A binder at this site must cover exposed valine and leucine side chains on a set of β-strands while accommodating the arginines, threonines and backbone groups around them. The target is a Ruaniaceae protein of the polyketide cyclase / dehydrase and lipid transport family, and the binder is a nanobody. All structures and outcomes here come from a prediction model, so real binding may differ.

Target: MTSTTASRVFSARASTTFAHLTTLPRHEVLIPFTRITARPAPAQVGDTIVAVTGGLLRDVMLVTEARPPDDDPCAHARCSPSGVITFRKVGPVLLGTARIRVTPLGRNTCRVDWTEEVHLVGPLRLLGPVIAPALHVMTARALRVLDGTIRPSPGS

Starting nanobody: QVQLVESGGGLVQAGDSLRVSCAGSGFFSGAILMGWFRQAPGKEREFVASIIWTGETYYADSVRGRFTISRDNAESMMYLQMNSLKPEDTAVYYCAALDILPGPTPPGYTYGYWGQGTQVTVSS

A model of the two together, with the target as the first chain:
């Protein structure tokens, strides 16, 4: 089991950022050479995602948890405002779990933590040490691309 | 060819139990994910429960604790045991399967195989 987390702070509402991350067909914009088949609506528990990278690598995922955030860090006495979406990777290539957590830091600021905990099937499990850096780079890049999509920033 | 056929629907009273079944032909050894969905009149089809090839199960919040999904690969059957039924559970219940191999996928869905549905009606 190999684990990696990419994190990024966004100058955007937690609810808006979460909505972009949970509209799963939009992940095609975030991840190069990848086609996504998924329901074209905000993700719910029980939704499936099929990702095909390079026309060859097919990964199937099941949404097992989907809870939107609050925009206010302490809107309630209990102050548990983070949103989360969790994916169970069911193969055929990758097994494990992906989790995206969106935590408000202020009404128009949030942090996204994207964790991948994966292992490869069969003889490919020898490539596990290579997969973690690759997934980290992929998820970190996806968050950077998303940040550019949400913020109108012509000089960045 | 893969076919899914639901059975066991009917009319029951609130608080009753009902078991619906999904019979598959020609494919169960290849299904990596199976599930139950339901659709009430005038509403979108919604997720009820799923079971993956490892035996792990997942449920919609509205049915957790009342419904149990199970799968019998030897008999090519999947079941949904529905306890403590409420009028809100009234719907057409569909079984669905996602094979390890690609299959035909309806627009807006990733499951490639669907049954025709069985009506469950819960009167108050």
């Amino acid at each position: 089991m190999t684990s990696t987390t990419a994190s990024r702070v966004f100058s955007a509402r937690a609810s808006t950022t979460f909505a972009h991350l949970t509209t799963l067909p939009r992940h095609e914009v975030l991840i190069p050479f990848t086609r996504i088949t998924a329901r074209p609506a905000p993700a719910q528990v029980g939704d499936t995602i099929v990702a095909v990278t390079g026309g060859l690598l097919r990964d199937v995922m099941l949404v097992t948890e989907a809870r939107p955030p609050d925009d206010d860090p302490c809107a309630h006495a209990r102050c548990s405002p983070s949103g989360v979406i969790t994916f169970r990777k069911v193969g055929p290539v990758l097994l494990g779990t992906a989790r995206i957590r969106v935590t408000p830091l202020g009404r128009n600021t949030c942090r996204v933590d994207w964790t991948e905990e994966v292992h490869l099937v069969g003889p490919l499990r020898l490539l596990g040490p290579v997969i973690a850096p690759a997934l980290h780079v992929m998820t970190a890049r996806a968050l950077r691309v998303l940040d550019g999509t949400i913020r109108p920033s012509p000089g960045s | 060819q893969v076919q899914l056929v639901e059975s066991g629907g009917g009319l029951v009273q609130a608080g009753d139990s009902l078991r619906v079944s999904c019979a598959g032909s020609g494919f169960f050894s290849g299904a990596i994910l199976m599930g139950w969905f339901r659709q009430a009149p005038g509403k979108e089809r919604e997720f009820v429960a799923s079971i993956i090839w490892t035996g792990e199960t997942y449920y919609a919040d509205s049915v957790r604790g009342r419904f149990t999904i199970s799968r019998d690969n030897a008999e090519s059957m999947m079941y949904l045991q529905m306890n403590s039924l409420k009028p809100e559970d009234t719907a057409v219940y569909y079984c669905a399967a996602l094979d390890i191999l690609p299959g035909p996928t309806p627009p807006g869905y990733t499951y490639g195989y669907w049954g025709q549905g069985t009506q469950v009606t819960v009167s108050s």

Numbering is sequential along each chain. Each variant modifies the template, the best nanobody so far; substitutions always belong to the binder, and the residues they touch to the target.

## Variant 1

The substitutions are p.Thr54Asn, p.Tyr58Arg and p.Leu98Thr. In CDR2, Thr54 grazes target Arg88 and Tyr58 covers Leu62 and Thr64; in CDR3, Leu98 rests on Thr48 and Val60. With these changes, predicted affinity falls sharply. No reliable pose emerges, perhaps because polar side chains now face hydrophobic surface.

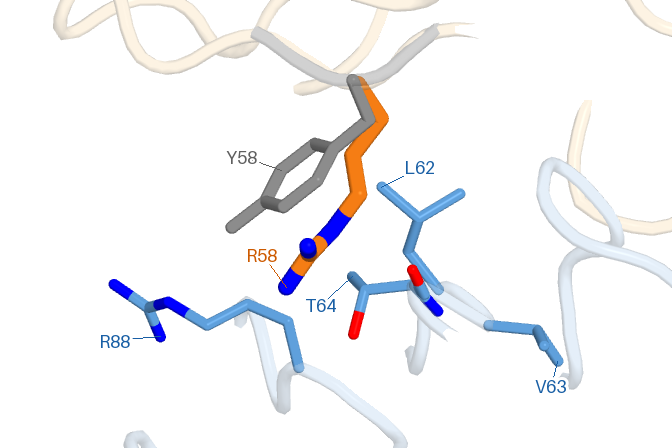
Position 58 with p.Tyr58Arg (old side chain gray, new orange) is overlaid on the template pose beside target Leu62, Thr64 and Arg88 (blue). These views use one predicted model apiece and draw its polar contacts as dashes; a bond that most other predictions lack is treated as absent in the text.

## Variant 2

Next come p.Thr54Asp, p.Thr110Leu and p.Tyr111Ser. Thr54 skims target Arg88, while Thr110 and Tyr111 lie against Thr48, Thr110 also hydrogen-bonding to it. According to the prediction, the binder becomes much worse at holding the target. Its placement is uncertain, but losing a hydroxyl and a ring around Thr48 could be responsible.

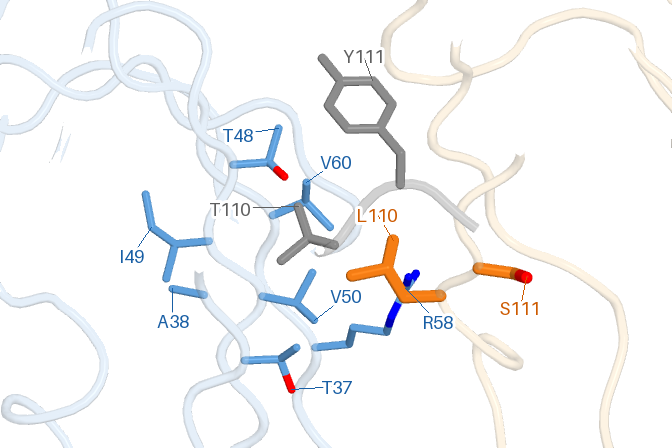
The substitutions p.Thr110Leu and p.Tyr111Ser are overlaid on the template pose near target Thr37, Thr48 and Val50.

## Variant 3

This variant combines p.Ile100Val, p.Gly103Thr and p.Tyr109Arg in CDR3. Ile100 touches target Pro92 and hydrogen-bonds through its backbone to Arg58, Gly103 has no steady partner, and Tyr109 brushes Thr37. As modelled, the set renders the binder stickier, and it becomes the template. The substituted positions keep their contacts, but binder Gly108 gains a main-chain hydrogen bond with target Arg39, suggesting a better-seated loop.

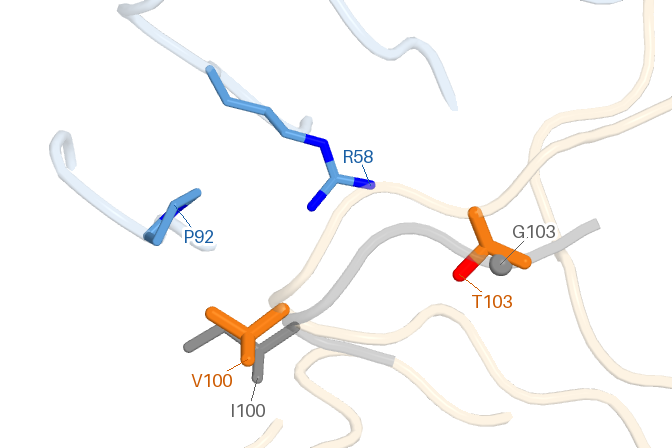
The substitutions p.Ile100Val and p.Gly103Thr appear with target Arg58 and Pro92.

## Variant 4

Here we have p.Glu56Met, p.Asp99Ser and p.Thr105Gly. Glu56 in CDR2 forms a salt bridge with target Arg88, the Asp99 backbone hydrogen-bonds to Arg58, and Thr105 grazes Thr37. The model suggests that affinity ends up far lower, and offers no dependable pose. Removing acids near target arginines is a plausible cause.

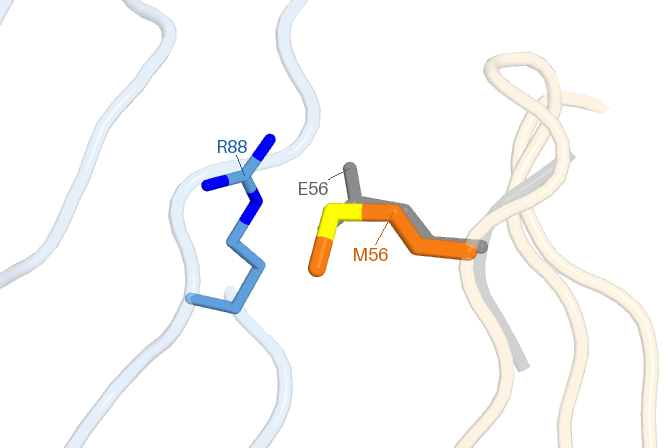
The substitution p.Glu56Met appears with target Arg88.

## Variant 5

The changes are p.Ile32Leu, p.Tyr58Glu and p.Thr110Ile. Ile32 in CDR1 touches target Val60, Tyr58 covers Leu62 and Thr64, and Thr110 sits against Thr37, Thr48 and Val50. The model estimates greatly diminished binding. In a shifted pose, Leu32 adds Val90 and Glu58 pairs with Arg88, but Ile110 loses contact, and the backbone bonds from binder Asp99 and Gly108 disappear. The new salt bridge apparently cannot repay those losses.

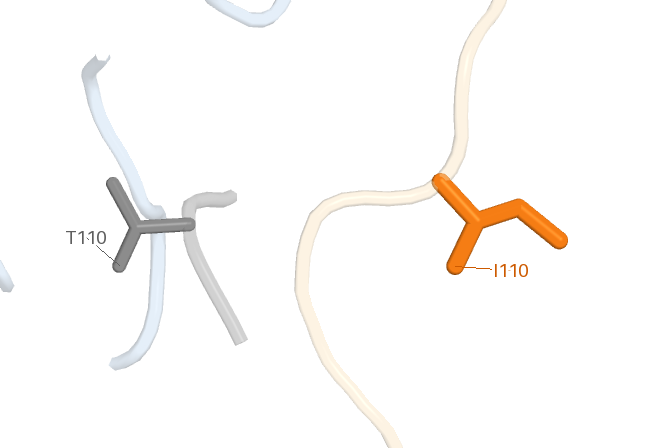
The substitution p.Thr110Ile is shown with the template overlaid on the new pose.

## Variant 6

This set is p.Ile32Thr, p.Ile52Phe, p.Glu56Gln and p.Val100Glu. The original residues meet target Val60, Val90, Arg88 and Pro92, respectively, and the Val100 backbone bonds to Arg58. With these substitutions, computed affinity falls steeply. The binder cannot be placed reliably; the lost salt bridge, crowding at Val90 or polarity against hydrophobic surface could each contribute.

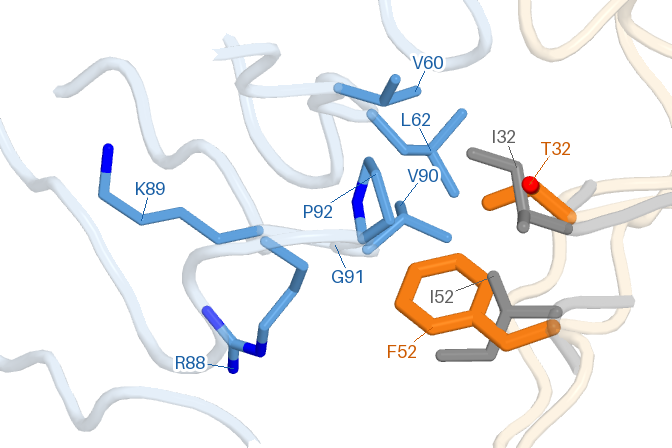
The substitutions p.Ile52Phe and p.Ile32Thr appear near target Val60, Arg88 and Val90.

## Variant 7

Now consider p.Ser50Gly, p.Leu101Asn and p.Gly108Thr. Ser50 and Leu101 lightly touch target Leu62 and Arg58, respectively, while Gly108 bonds to the Arg39 backbone. The prediction makes this binder far worse at holding the target. None of the new residues keeps a steady contact, and binder Leu98, Asp99 and Thr110 also lose interactions. Threonine may disfavor a loop conformation that glycine allows.

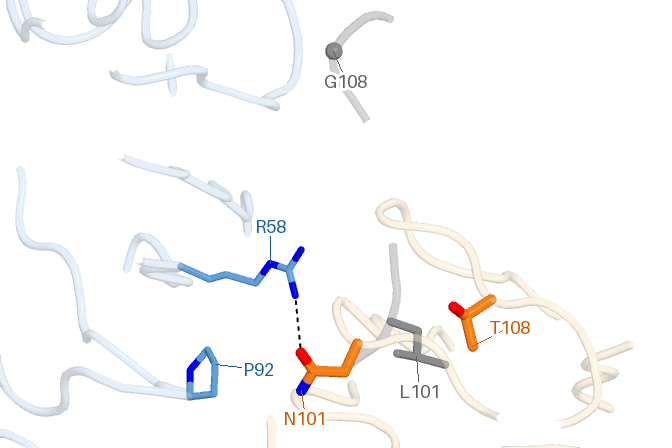
The substitutions p.Gly108Thr and p.Leu101Asn appear with target Arg58 and Pro92, the template overlaid on the new pose.

## Variant 8

The substitutions are p.Leu33Ile, p.Pro102Ser and p.Thr110Gly. Leu33 in CDR1 lies on target Thr48 and Leu62, Pro102 on Arg58, and Thr110 on Thr37, Thr48 and Val50. The binder is predicted to be stickier, and becomes the template.

Ile33 additionally reaches Val90, Ser102 only grazes Arg58, and the Gly110 backbone hydrogen-bonds to Thr48. Binder Pro104 meets target Thr37, and binder Arg109 bonds to Gln44, though close to the like charge of Arg39. Binder Leu98 leaves Val60, and Asp99 and Gly108 lose their backbone bonds. Glycine may let the main chain approach more closely, but its contribution is not isolated.

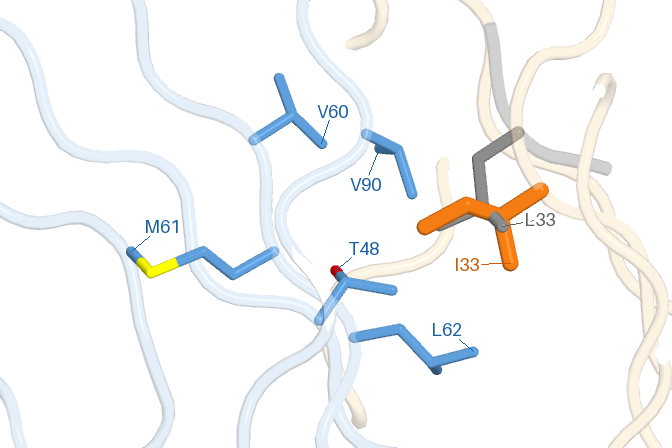
The substitution p.Leu33Ile appears among target Thr48, Leu62 and Val90.

## Variant 9

Next are p.Leu101Trp, p.Ser102Glu and p.Gly110Ser. Leu101 and Ser102 skim target Arg58, and Gly110 bonds to Thr48. The model leaves affinity about where it was, so the template stays. Trp101 covers Arg58 and Pro92, the Glu102 backbone bonds to Arg58, and Ser110 keeps and extends the Thr48 interaction. Binder Arg109 loses its bonds to target Gln44 and Val45, possibly cancelling the gains.

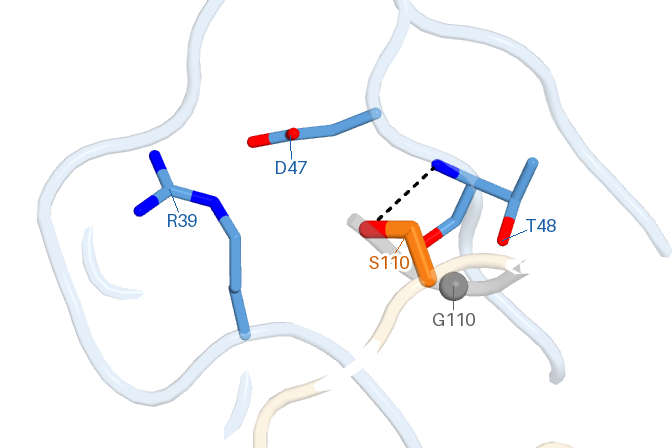
The substitution p.Gly110Ser appears beside target Arg39, Asp47 and Thr48.

## Variant 10

This variant carries p.Val100Leu, p.Leu101Ser, p.Pro104Arg and p.Tyr111Phe. Val100 and Leu101 meet target Arg58, Pro104 touches Thr37, and Tyr111 rests on Thr48 while hydrogen-bonding to the Gly46 backbone. The model estimates diminished binding. Leu100 adds Pro92, but Ser101 and Arg104 have no steady partners. Phe111 keeps the packing without the hydrogen bond, so the missing hydroxyl may matter.

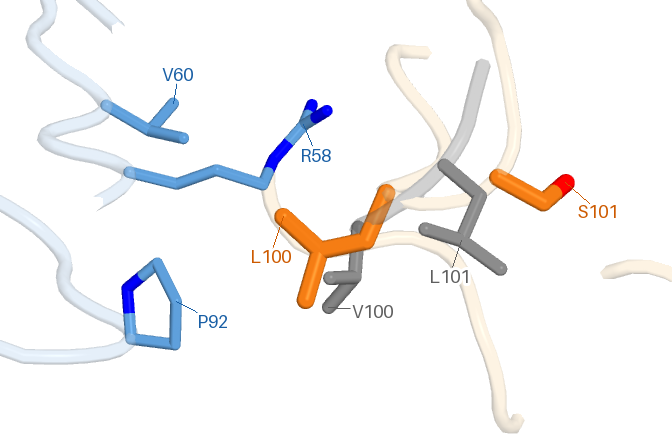
The substitutions p.Val100Leu and p.Leu101Ser appear with target Arg58, Val60 and Pro92.

## Variant 11

Here the changes are p.Ser50Leu, p.Arg109Gln and p.Tyr111Arg. Ser50 brushes target Leu62; Arg109 forms a salt bridge with Asp47 and bonds to Gln44, Val45 and Thr48; Tyr111 engages Gly46 and Thr48. Expected affinity stays roughly level, and the template is retained. The pose shifts, Leu50 settles on Leu62, and Gln109 nearly disengages. Arg111 takes over the Asp47 salt bridge, which probably compensates in part.

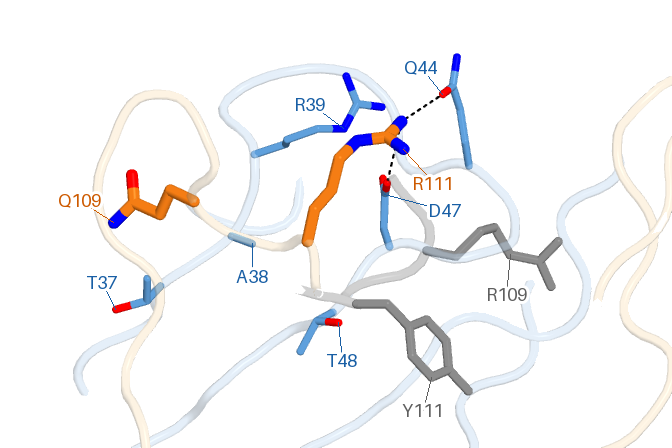
The substitutions p.Arg109Gln and p.Tyr111Arg appear near target Arg39, Gln44 and Asp47, the template overlaid on the new pose.

## Variant 12

This set joins p.Tyr58Arg, p.Arg109Asp and p.Gly110Ile. Tyr58 covers target Leu62, Thr64 and Arg88, Arg109 engages Asp47 and its neighbors, and Gly110 bonds to Thr48. The binder is predicted to hold the target far less well. No trustworthy pose results, but like charges facing Arg88 and Asp47, and bulk beside Thr48, are likely liabilities.

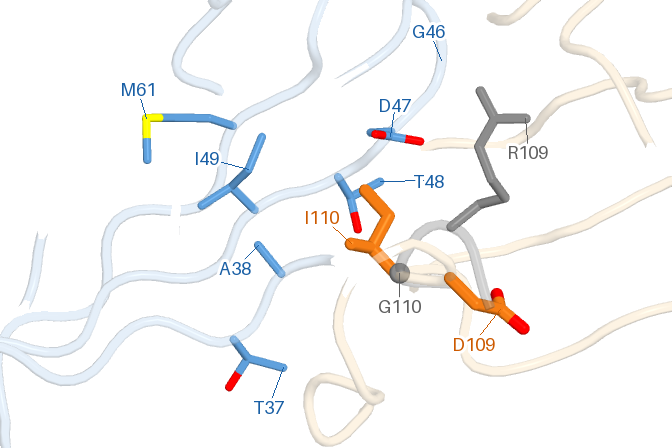
The substitutions p.Arg109Asp and p.Gly110Ile are overlaid on the template pose near target Gly46, Asp47 and Thr48.

## Variant 13

Now come p.Ile33Tyr, p.Tyr58Phe, p.Leu98Phe and p.Leu101Lys. Ile33 touches target Thr48, Leu62 and Val90; Tyr58 covers Leu62, Thr64 and Arg88; Leu98 meets Thr48; and Leu101 grazes Arg58. In the model, they render the binder less sticky. Tyr33 hydrogen-bonds to Thr48 and Phe98 adds Val50 and Val60, but Phe58 leaves Leu62 and Lys101 disengages. The larger rings may drive the accompanying pose shift, in which binder Gly110 and Tyr111 lose their hydrogen bonds.

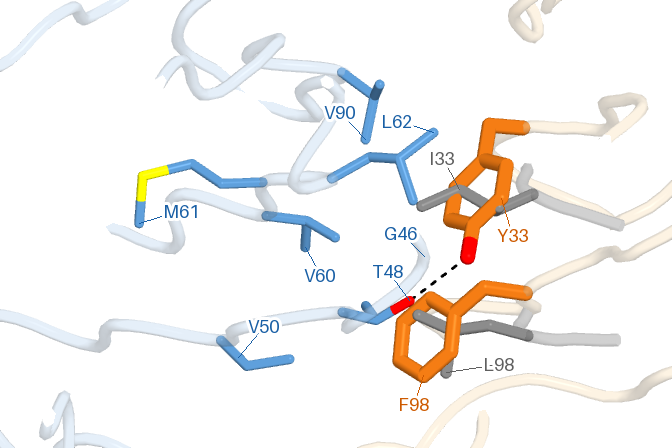
The substitutions p.Ile33Tyr and p.Leu98Phe appear among target Thr48, Val50, Val60 and Leu62.

## Variant 14

The substitutions are p.Glu56Leu, p.Tyr58Gln, p.Leu98Phe and p.Arg109His. Glu56 pairs with target Arg88 and Arg109 with Asp47, while Tyr58 covers the Leu62 patch and Leu98 touches Thr48. The model suggests lower affinity than before. Leu56 lies against Arg88, Gln58 bonds to the Thr64 backbone, Phe98 adds Val50 and Val60, and His109 hydrogen-bonds to Asp47. These contacts seem not to replace the salt bridges and aromatic cover.

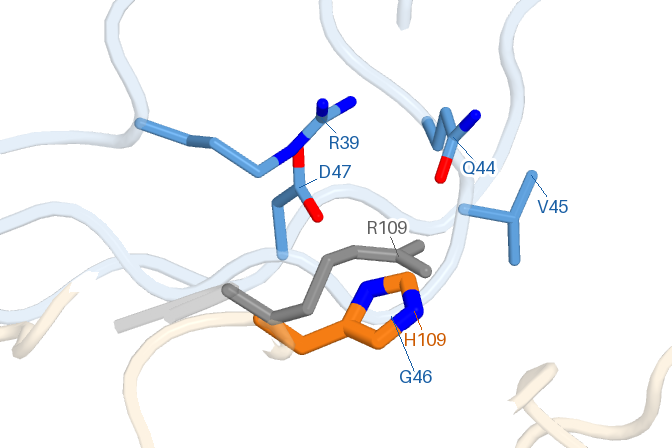
The substitution p.Arg109His appears with target Gln44, Gly46 and Asp47.

## Variant 15

This variant combines p.Ala31Leu, p.Pro104Ser, p.Pro107Gly and p.Gly112His. Of the original residues, only Pro104 has a steady partner, target Thr37. The model estimates boosted binding, and the variant becomes the template. None of the new residues steadily touches the target, so their contacts do not explain the gain. It may be indirect: binder Trp53 gains packing against Val90, and Val100 against Val60 and Gly91, although Ile32 leaves Val60.

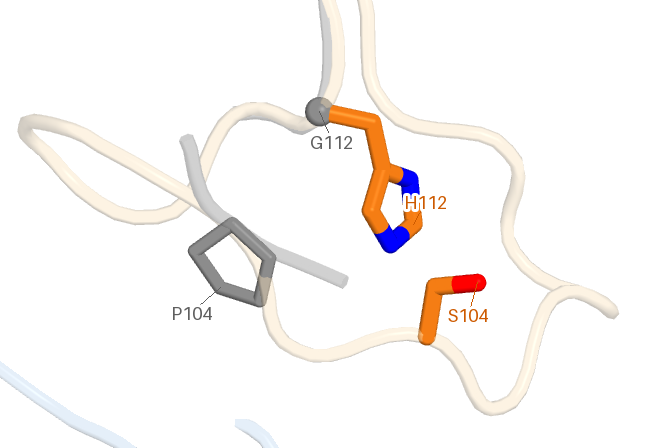
The substitutions p.Pro104Ser and p.Gly112His are shown with the template overlaid on the new pose.

## What the predictions favor

The best design carries the substitutions of variants 3, 8 and 15. It has a confidently modelled interface and is predicted to bind far better than the starting nanobody.

Final nanobody: QVQLVESGGGLVQAGDSLRVSCAGSGFFSGLIIMGWFRQAPGKEREFVASIIWTGETYYADSVRGRFTISRDNAESMMYLQMNSLKPEDTAVYYCAALDVLSTSTPGGRGYHYWGQGTQVTVSS

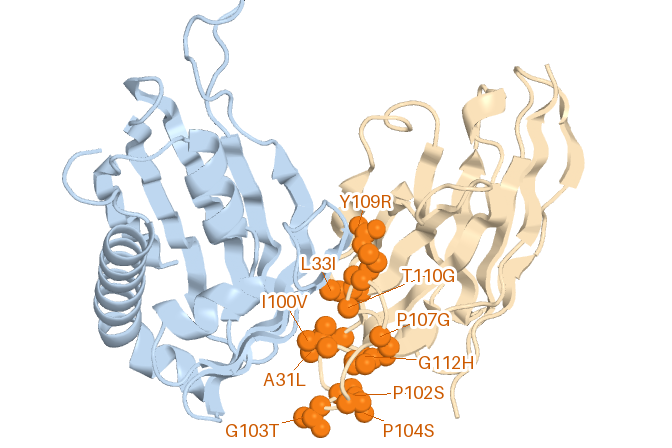
The final complex shows the target in pale blue and the binder in pale orange, with side chains that differ from the start as orange spheres.

The predictions favor hydrophobic cover over target Val60, Leu62 and Val90, supplied by binder Ile33, Ile52, Trp53, Tyr58 and Val100, with Leu98 on target Thr48 and framework Phe37 and Phe47 over target Gly46. Around this they favor complementary charges: an acid at binder position 56 for target Arg88, and an arginine at 109, or possibly 111, for target Asp47. Glycine or serine at 110 lets the backbone bond to target Thr48, while tyrosine at 111 reaches the target's Gly46 backbone.

They disfavor bulky aliphatic residues at 110, phenylalanine or threonine at 98, and replacing Glu56 or Tyr58. Because every substitution travels with others, these preferences remain inferences from combinations.